Student: The target is flavin reductase: MTSDGTFSAGTARLASPEHLPMRPLWLCRVCGQPWPCGRARLVLVTEYRDDPMSLFLYLAGLLHEAIDDLYQLNPSSTGAVRELFDRFLGWPARRHGVTGPTTQG

The starting minibinder is: MSERKIEAIKRVARKQLENVRDIPKESRPGLVDLLLKNFEAFKAMAKNEEDLKIIKDIEKETLKELKKILAQ

Computed backbone of the complex, before any changes:
């Protein structure tokens, strides 16, 4: 707020969007699409627009949690890792206005 | 590069190694490819030679541990 608070909080608001992953299948708990869904991606791009390395690190950590969950559910799912990589990490570097060097530009 | 980001890179690398260790051997090549791609991305985001050196040192230690895992 500059104290008169259009939004009481940069803090509480960032915690409220419902497009969070539902483990262990990593589907969006609101729309059912594979997480990160389109809405989750938009929120993440906006939150991290000034620090793409931190977004990459956050998503890389979650990717490895997702790999662990999915292999525990189906150990024979050997081809999924490349698809999971593209789902979690392929989009911020390539397409949605957040590429690896974008914040440097 | 901040100490916090250095620790985050190390944490991701440790998790990558745990994933490789814990999955069936026939599934490991995909995770190895991912580990290599993640380090290429970290190096590409380095803003100067000092950060690049730090990331390369972390990569070197990670690959050393990876070789031990793959030999098991």
């Amino acid at each position: 707020m500059t104290s008169d608070g259009t939004f009481s909080a940069g803090t509480a608001r960032l915690a409220s969007p419902e497009h969070l992953p539902m483990r262990p299948l990593w589907l969006c708990r609101v729309c059912g699409q594979p997480w990160p869904c389109g809405r989750a991606r938009l929120v993440l791009v906006t939150e991290y627009r000034d620090d793409p390395m931190s977004l990459f690190l956050y998503l890389a950590g979650l990717l490895h949690e997702a790999i662990d969950d999915l292999y525990q559910l189906n150990p024979s799912s050997t081809g999924a890792v490349r698809e999971l990589f593209d789902r979690f990490l392929g989009w911020p570097a390539r397409r949605h206005g957040v590429t690896g060097p974008t914040t440097q530009g | 590069m901040s100490e916090r980001k250095i620790e985050a890179i190390k944490r991701v690398a440790r998790k990558q190694l745990e994933n490789v260790r814990d999955i069936p051997k026939e599934s490991r090549p995909g995770l190895v490819d991912l580990l290599l791609k993640n380090f290429e991305a970290f190096k590409a985001m380095a803003k100067n030679e000092e950060d690049l050196k730090i990331i390369k040192d972390i990569e070197k230690e990670t690959l050393k541990e990876l070789k031990k895992i793959l030999a098991q």

All structures and binding outcomes here are computed, not measured.

In the first round, how is predicted binding affected by V12Y/G30F?

Tutor: Very negatively. Binder Val12 only grazes target Leu57, Ala60 and Gly61, and binder Gly30 grazes target Val81. The variant cannot be placed reliably. Two aromatic rings may crowd the interface, but neither can be blamed alone.

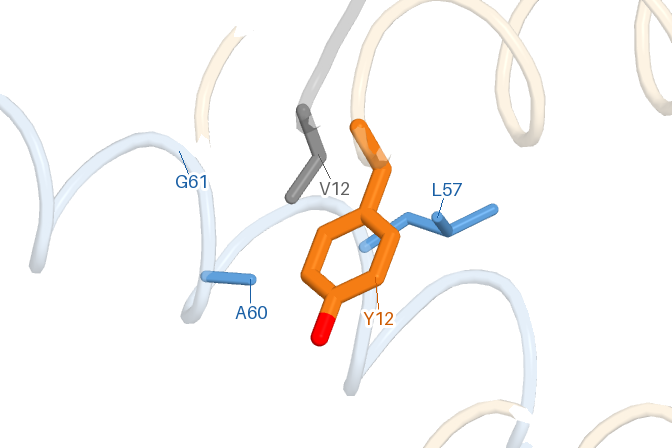
V12Y beside target Leu57, Ala60 and Gly61, with the old side chain gray, the new one orange and target residues blue. Here and below, any dashes link polar atoms that lie close in one sampled model; the text goes by what most predictions agree on, which may be fewer bonds.

Student: Is L34F predicted to bind more strongly or more weakly than the incumbent, our starting design?

Tutor: More weakly. Leu34, in the binder's second helix, nestles against target Leu63, His64 and Phe85. Phenylalanine gives no dependable arrangement, perhaps because its rigid ring fits that space poorly.

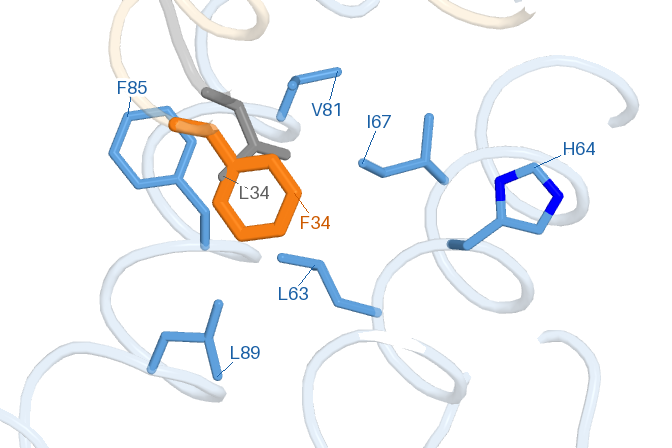
L34F among target Leu63, His64 and Phe85.

Student: True or false: G30W weakens predicted binding.

Tutor: False; it stays about level. Tryptophan in the second helix reaches target Arg82, and binder Lys15 gains a salt bridge to target Glu65. However, binder Leu31 and Lys37 lose packing, which may cancel those gains.

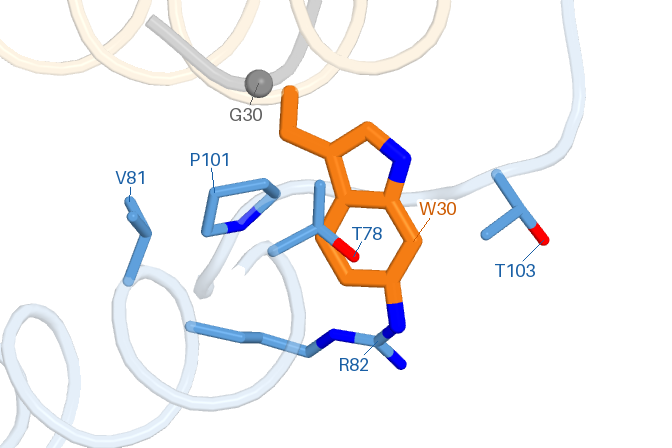
G30W near target Thr78, Val81 and Arg82.

Student: What does K37Q do to modelled binding?

Tutor: Very little. Glutamine removes a second-helix positive charge near target Arg82 and keeps the contact with target Phe85. The repulsion apparently costs little.

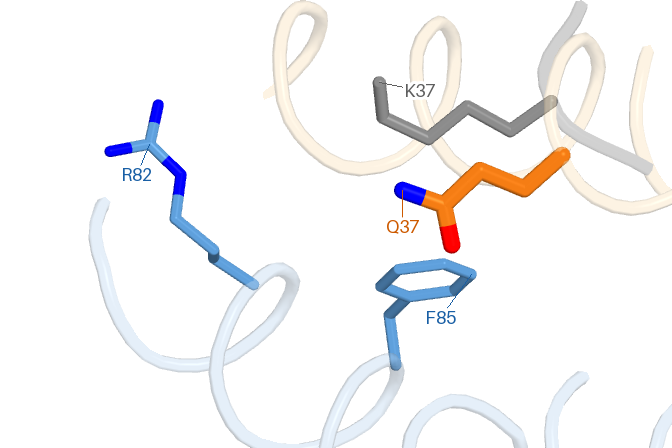
K37Q beside target Arg82 and Phe85.

Student: Does A8V make a stronger or weaker binder?

Tutor: A much weaker one, by prediction. Ala8, in the binder's first helix, rests against target Leu57. With valine, no trustworthy complex emerges, suggesting little room for a branched side chain.

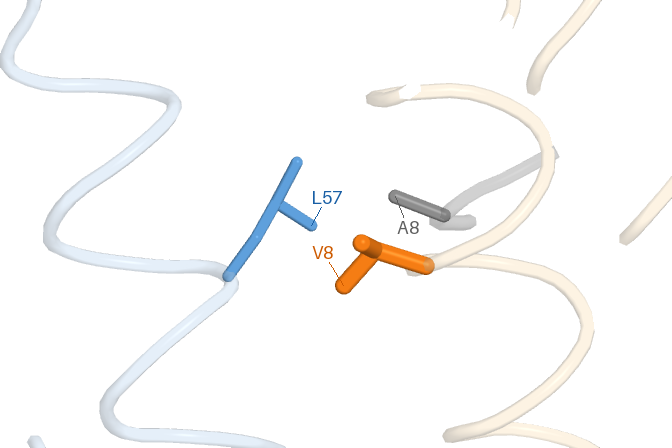
A8V beside target Leu57.

Student: True or false: G30V binds less well than the incumbent.

Tutor: False; it is predicted to bind far better and becomes the incumbent. Where glycine hardly reached target Val81, valine meets both Val81 and Arg82. Binder Asn19 also gains a hydrogen bond to target Asp68, though binder Leu31 and Leu34 shed some packing. A compact hydrophobic group seems to fill this space better than tryptophan.

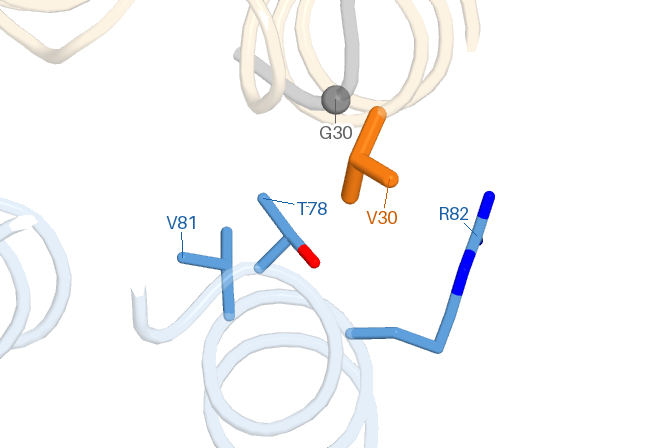
G30V near target Thr78, Val81 and Arg82.

Student: With Val30 carried forward, how does K37F affect predicted binding?

Tutor: It doesn't, really. Lysine leans on target Phe85, while phenylalanine also reaches target Phe56, Leu89, Ala93 and the loop from Val98 to Pro101. The contacts don't explain why this broader footprint brings no gain.

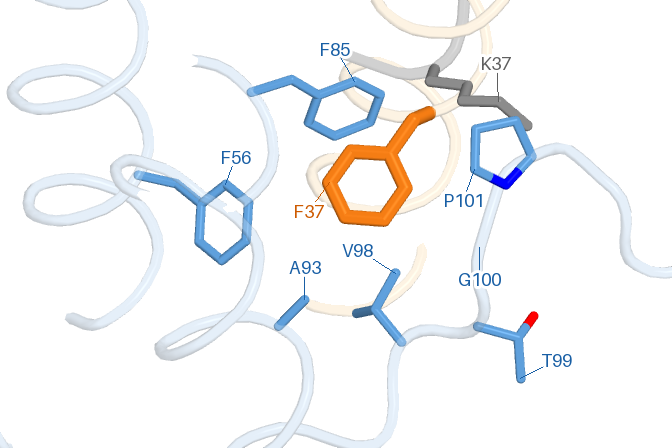
K37F among target Phe56, Phe85, Ala93 and Val98.

Student: Is K15Y stronger or weaker?

Tutor: Neither; modelled binding is equivalent. This first-helix replacement trades a salt bridge to target Asp68 for contact with target Gly61 and a backbone hydrogen bond involving target His64. The exchange appears even.

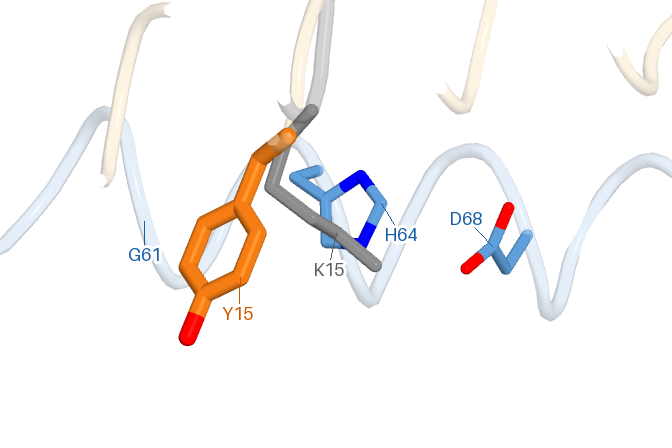
K15Y near target Gly61, His64 and Asp68.

Student: True or false: V12S lowers predicted affinity.

Tutor: True, and by a lot. In the incumbent's first helix, Val12 sits against target Ala60. Serine only brushes it, and binder Asn19 loses its hydrogen bond to target Asp68. A small polar group probably leaves this nonpolar spot underfilled.

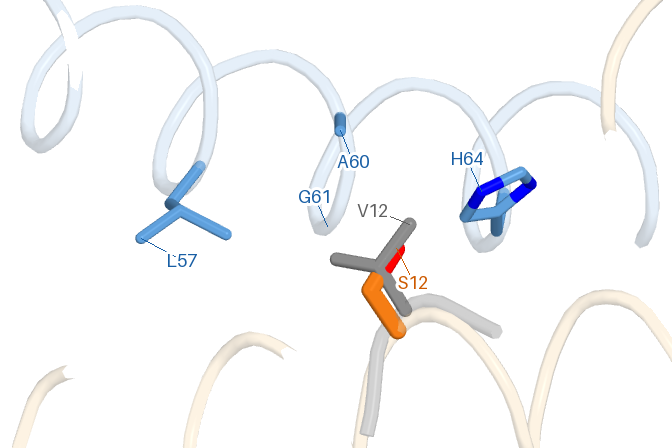
V12S near target Leu57, Ala60 and His64.

Student: How does computed binding respond to M45I?

Tutor: It drops sharply. Met45, in the binder's second helix, touches target Pro52, Met53 and Phe56. Isoleucine misses Pro52, and the binder loses contacts with target Asp68 and Tyr71 despite gains at His64. Methionine's flexible reach may matter here.

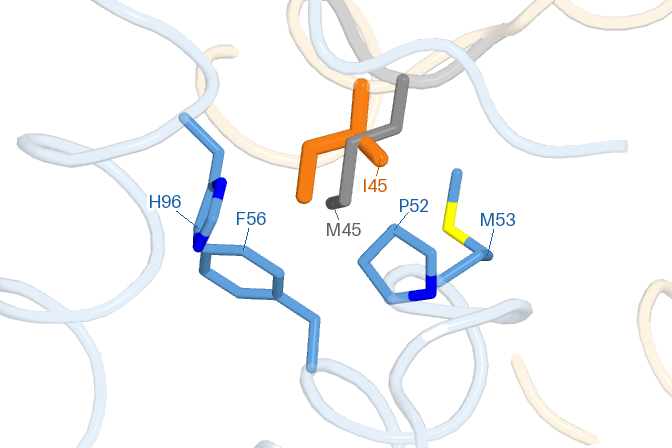
M45I among target Pro52, Met53, Phe56 and His96.

Student: With Val30 present, is A8V stronger or weaker than the incumbent?

Tutor: Again far weaker in the prediction. Valine touches target Leu57 as alanine does, but contacts shift elsewhere: binder Asn19 swaps its bond to target Asp68 for one to the backbone of target His64. The added bulk may nudge the helix aside.

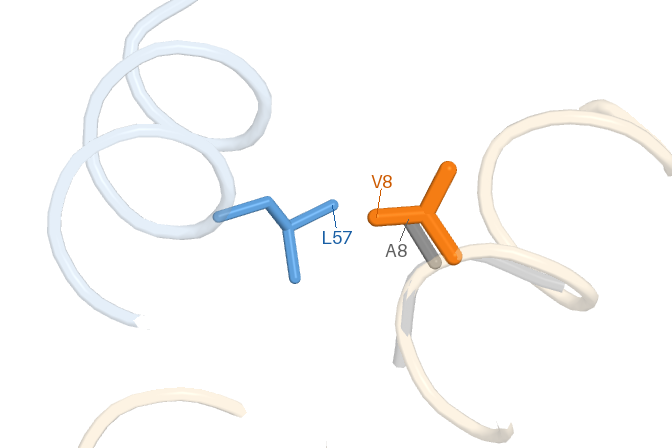
A8V next to target Leu57.

Student: True or false: K5Q/V12M is expected to bind less well.

Tutor: True, far less well. In the first helix, binder Lys5 forms a salt bridge with target Asp51, and binder Val12 meets target Ala60. The variant has no reliable placement. Lost charge, added length or both could be responsible.

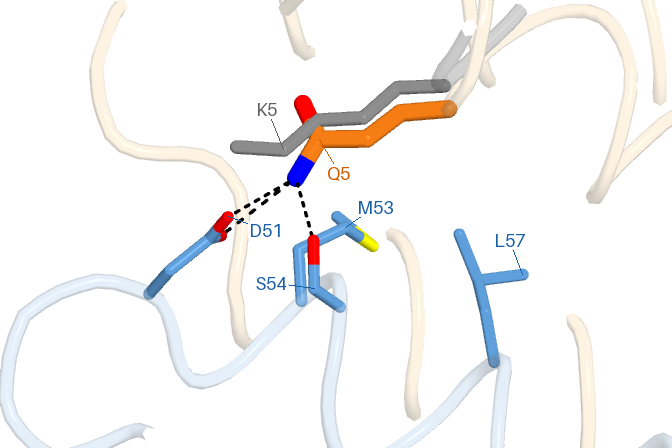
K5Q near target Asp51, Met53, Ser54 and Leu57.

Student: How is predicted binding affected by I23K/K37F?

Tutor: Very positively, and both replacements join the incumbent. In the binder's loop, Lys23 keeps isoleucine's contact with target Tyr71 and adds a salt bridge to target Asp68, which loses its bond to binder Asn19. Binder Phe37 again spreads beyond target Phe85 across the hydrophobic patch. Since K37F alone was neutral, Lys23 seems important, either by itself or together with Phe37.

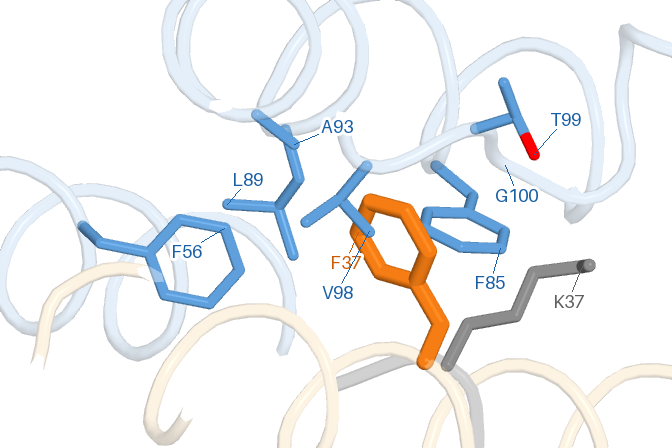
K37F among target Phe56, Phe85, Leu89 and Val98.

Student: Does adding Q16D give a stronger or weaker binder?

Tutor: A stronger one by prediction, so it is kept. Glutamine in the first helix lies against target His64, whereas aspartate hydrogen-bonds to it. That histidine also gains contact with binder Val12 and loses its bond to binder Asn19. The short carboxylate may be a better partner for its ring.

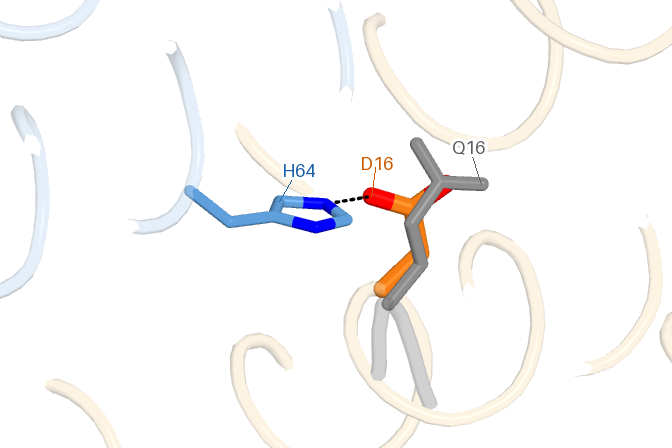
Q16D beside target His64.

Student: True or false: D33E weakens modelled binding.

Tutor: False; it holds about steady. Either acid at this second-helix position forms a salt bridge with target Arg82. Glutamate loses contact with target Pro101, apparently at little cost.

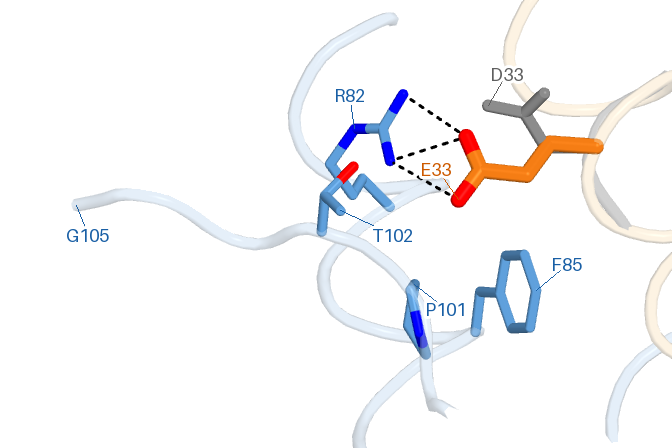
D33E near target Arg82, Phe85 and Pro101.

Student: What is the predicted effect of S27A?

Tutor: Essentially none. Ser27, in the binder's second helix, hydrogen-bonds to target Tyr71, which alanine merely skims. That bond may be worth little more than one to water.

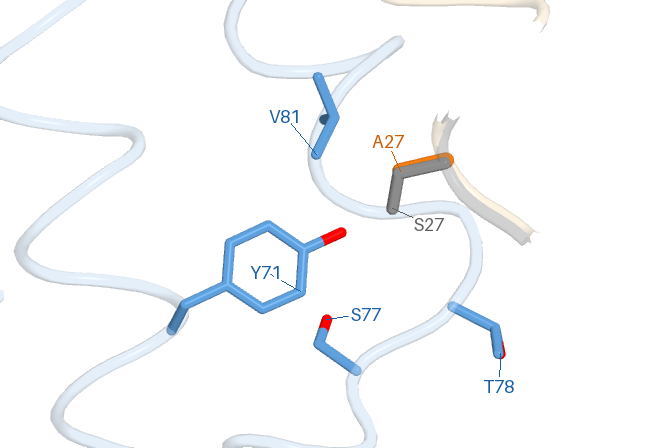
S27A near target Tyr71, Thr78 and Val81.

Student: Is I55L stronger or weaker than the incumbent?

Tutor: Neither; it is expected to bind about equally. From the binder's third helix, both side chains scarcely reach target Met53, so their shape probably matters little.

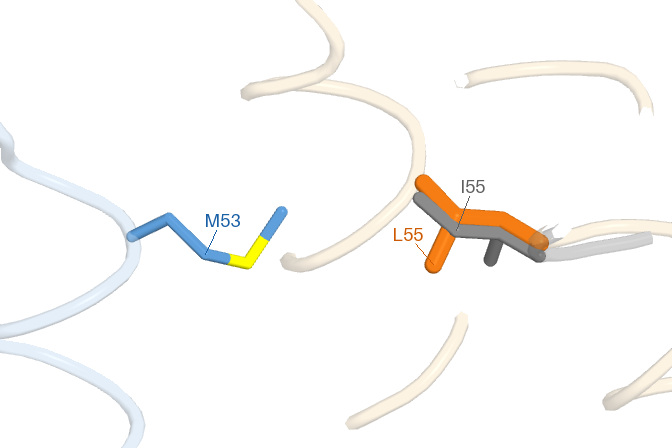
I55L beside target Met53.

Student: Which design comes out best overall?

Tutor: G30V/I23K/K37F/Q16D, predicted to bind far better than the start, with a confidently modelled interface. Its sequence is: MSERKIEAIKRVARKDLENVRDKPKESRPVLVDLLLFNFEAFKAMAKNEEDLKIIKDIEKETLKELKKILAQ

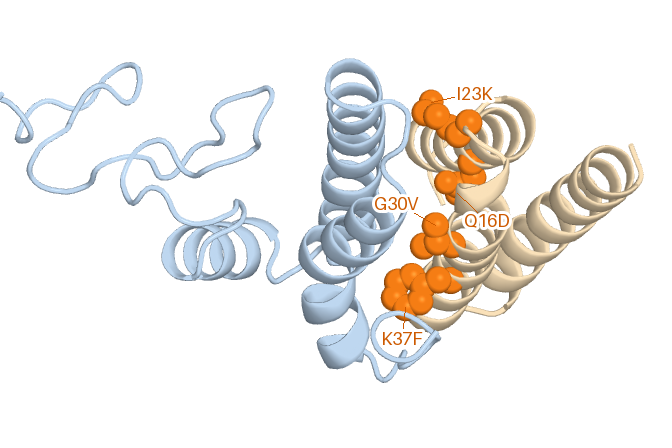
The final complex, with the target pale blue, the binder pale orange and side chains that differ from the start as orange spheres.

Student: What does this target want from a binder?

Tutor: The predictions favor closely fitted hydrophobic side chains along two helices. On the first, small Ala8 faces target Leu57, and Val12 covers target Ala60. On the second, compact Val30 meets target Val81 and Arg82, Leu34 meets target Leu63 and Phe85, and flexible Met45 reaches target Pro52, Met53 and Phe56. Binder Phe37 covers a broad patch, though it gives no gain alone.

Around that core, they favor complementary polar groups: binder Asp16 for target His64 and, alongside Phe37, binder Lys23 for target Asp68. Binder positions 15, 27, 33 and 55 tolerate the replacements tried. The predictions argue against branching at binder positions 8 and 45, serine at 12 and phenylalanine at 34. Larger residues at 12 are also suspect, though they appear only in paired replacements.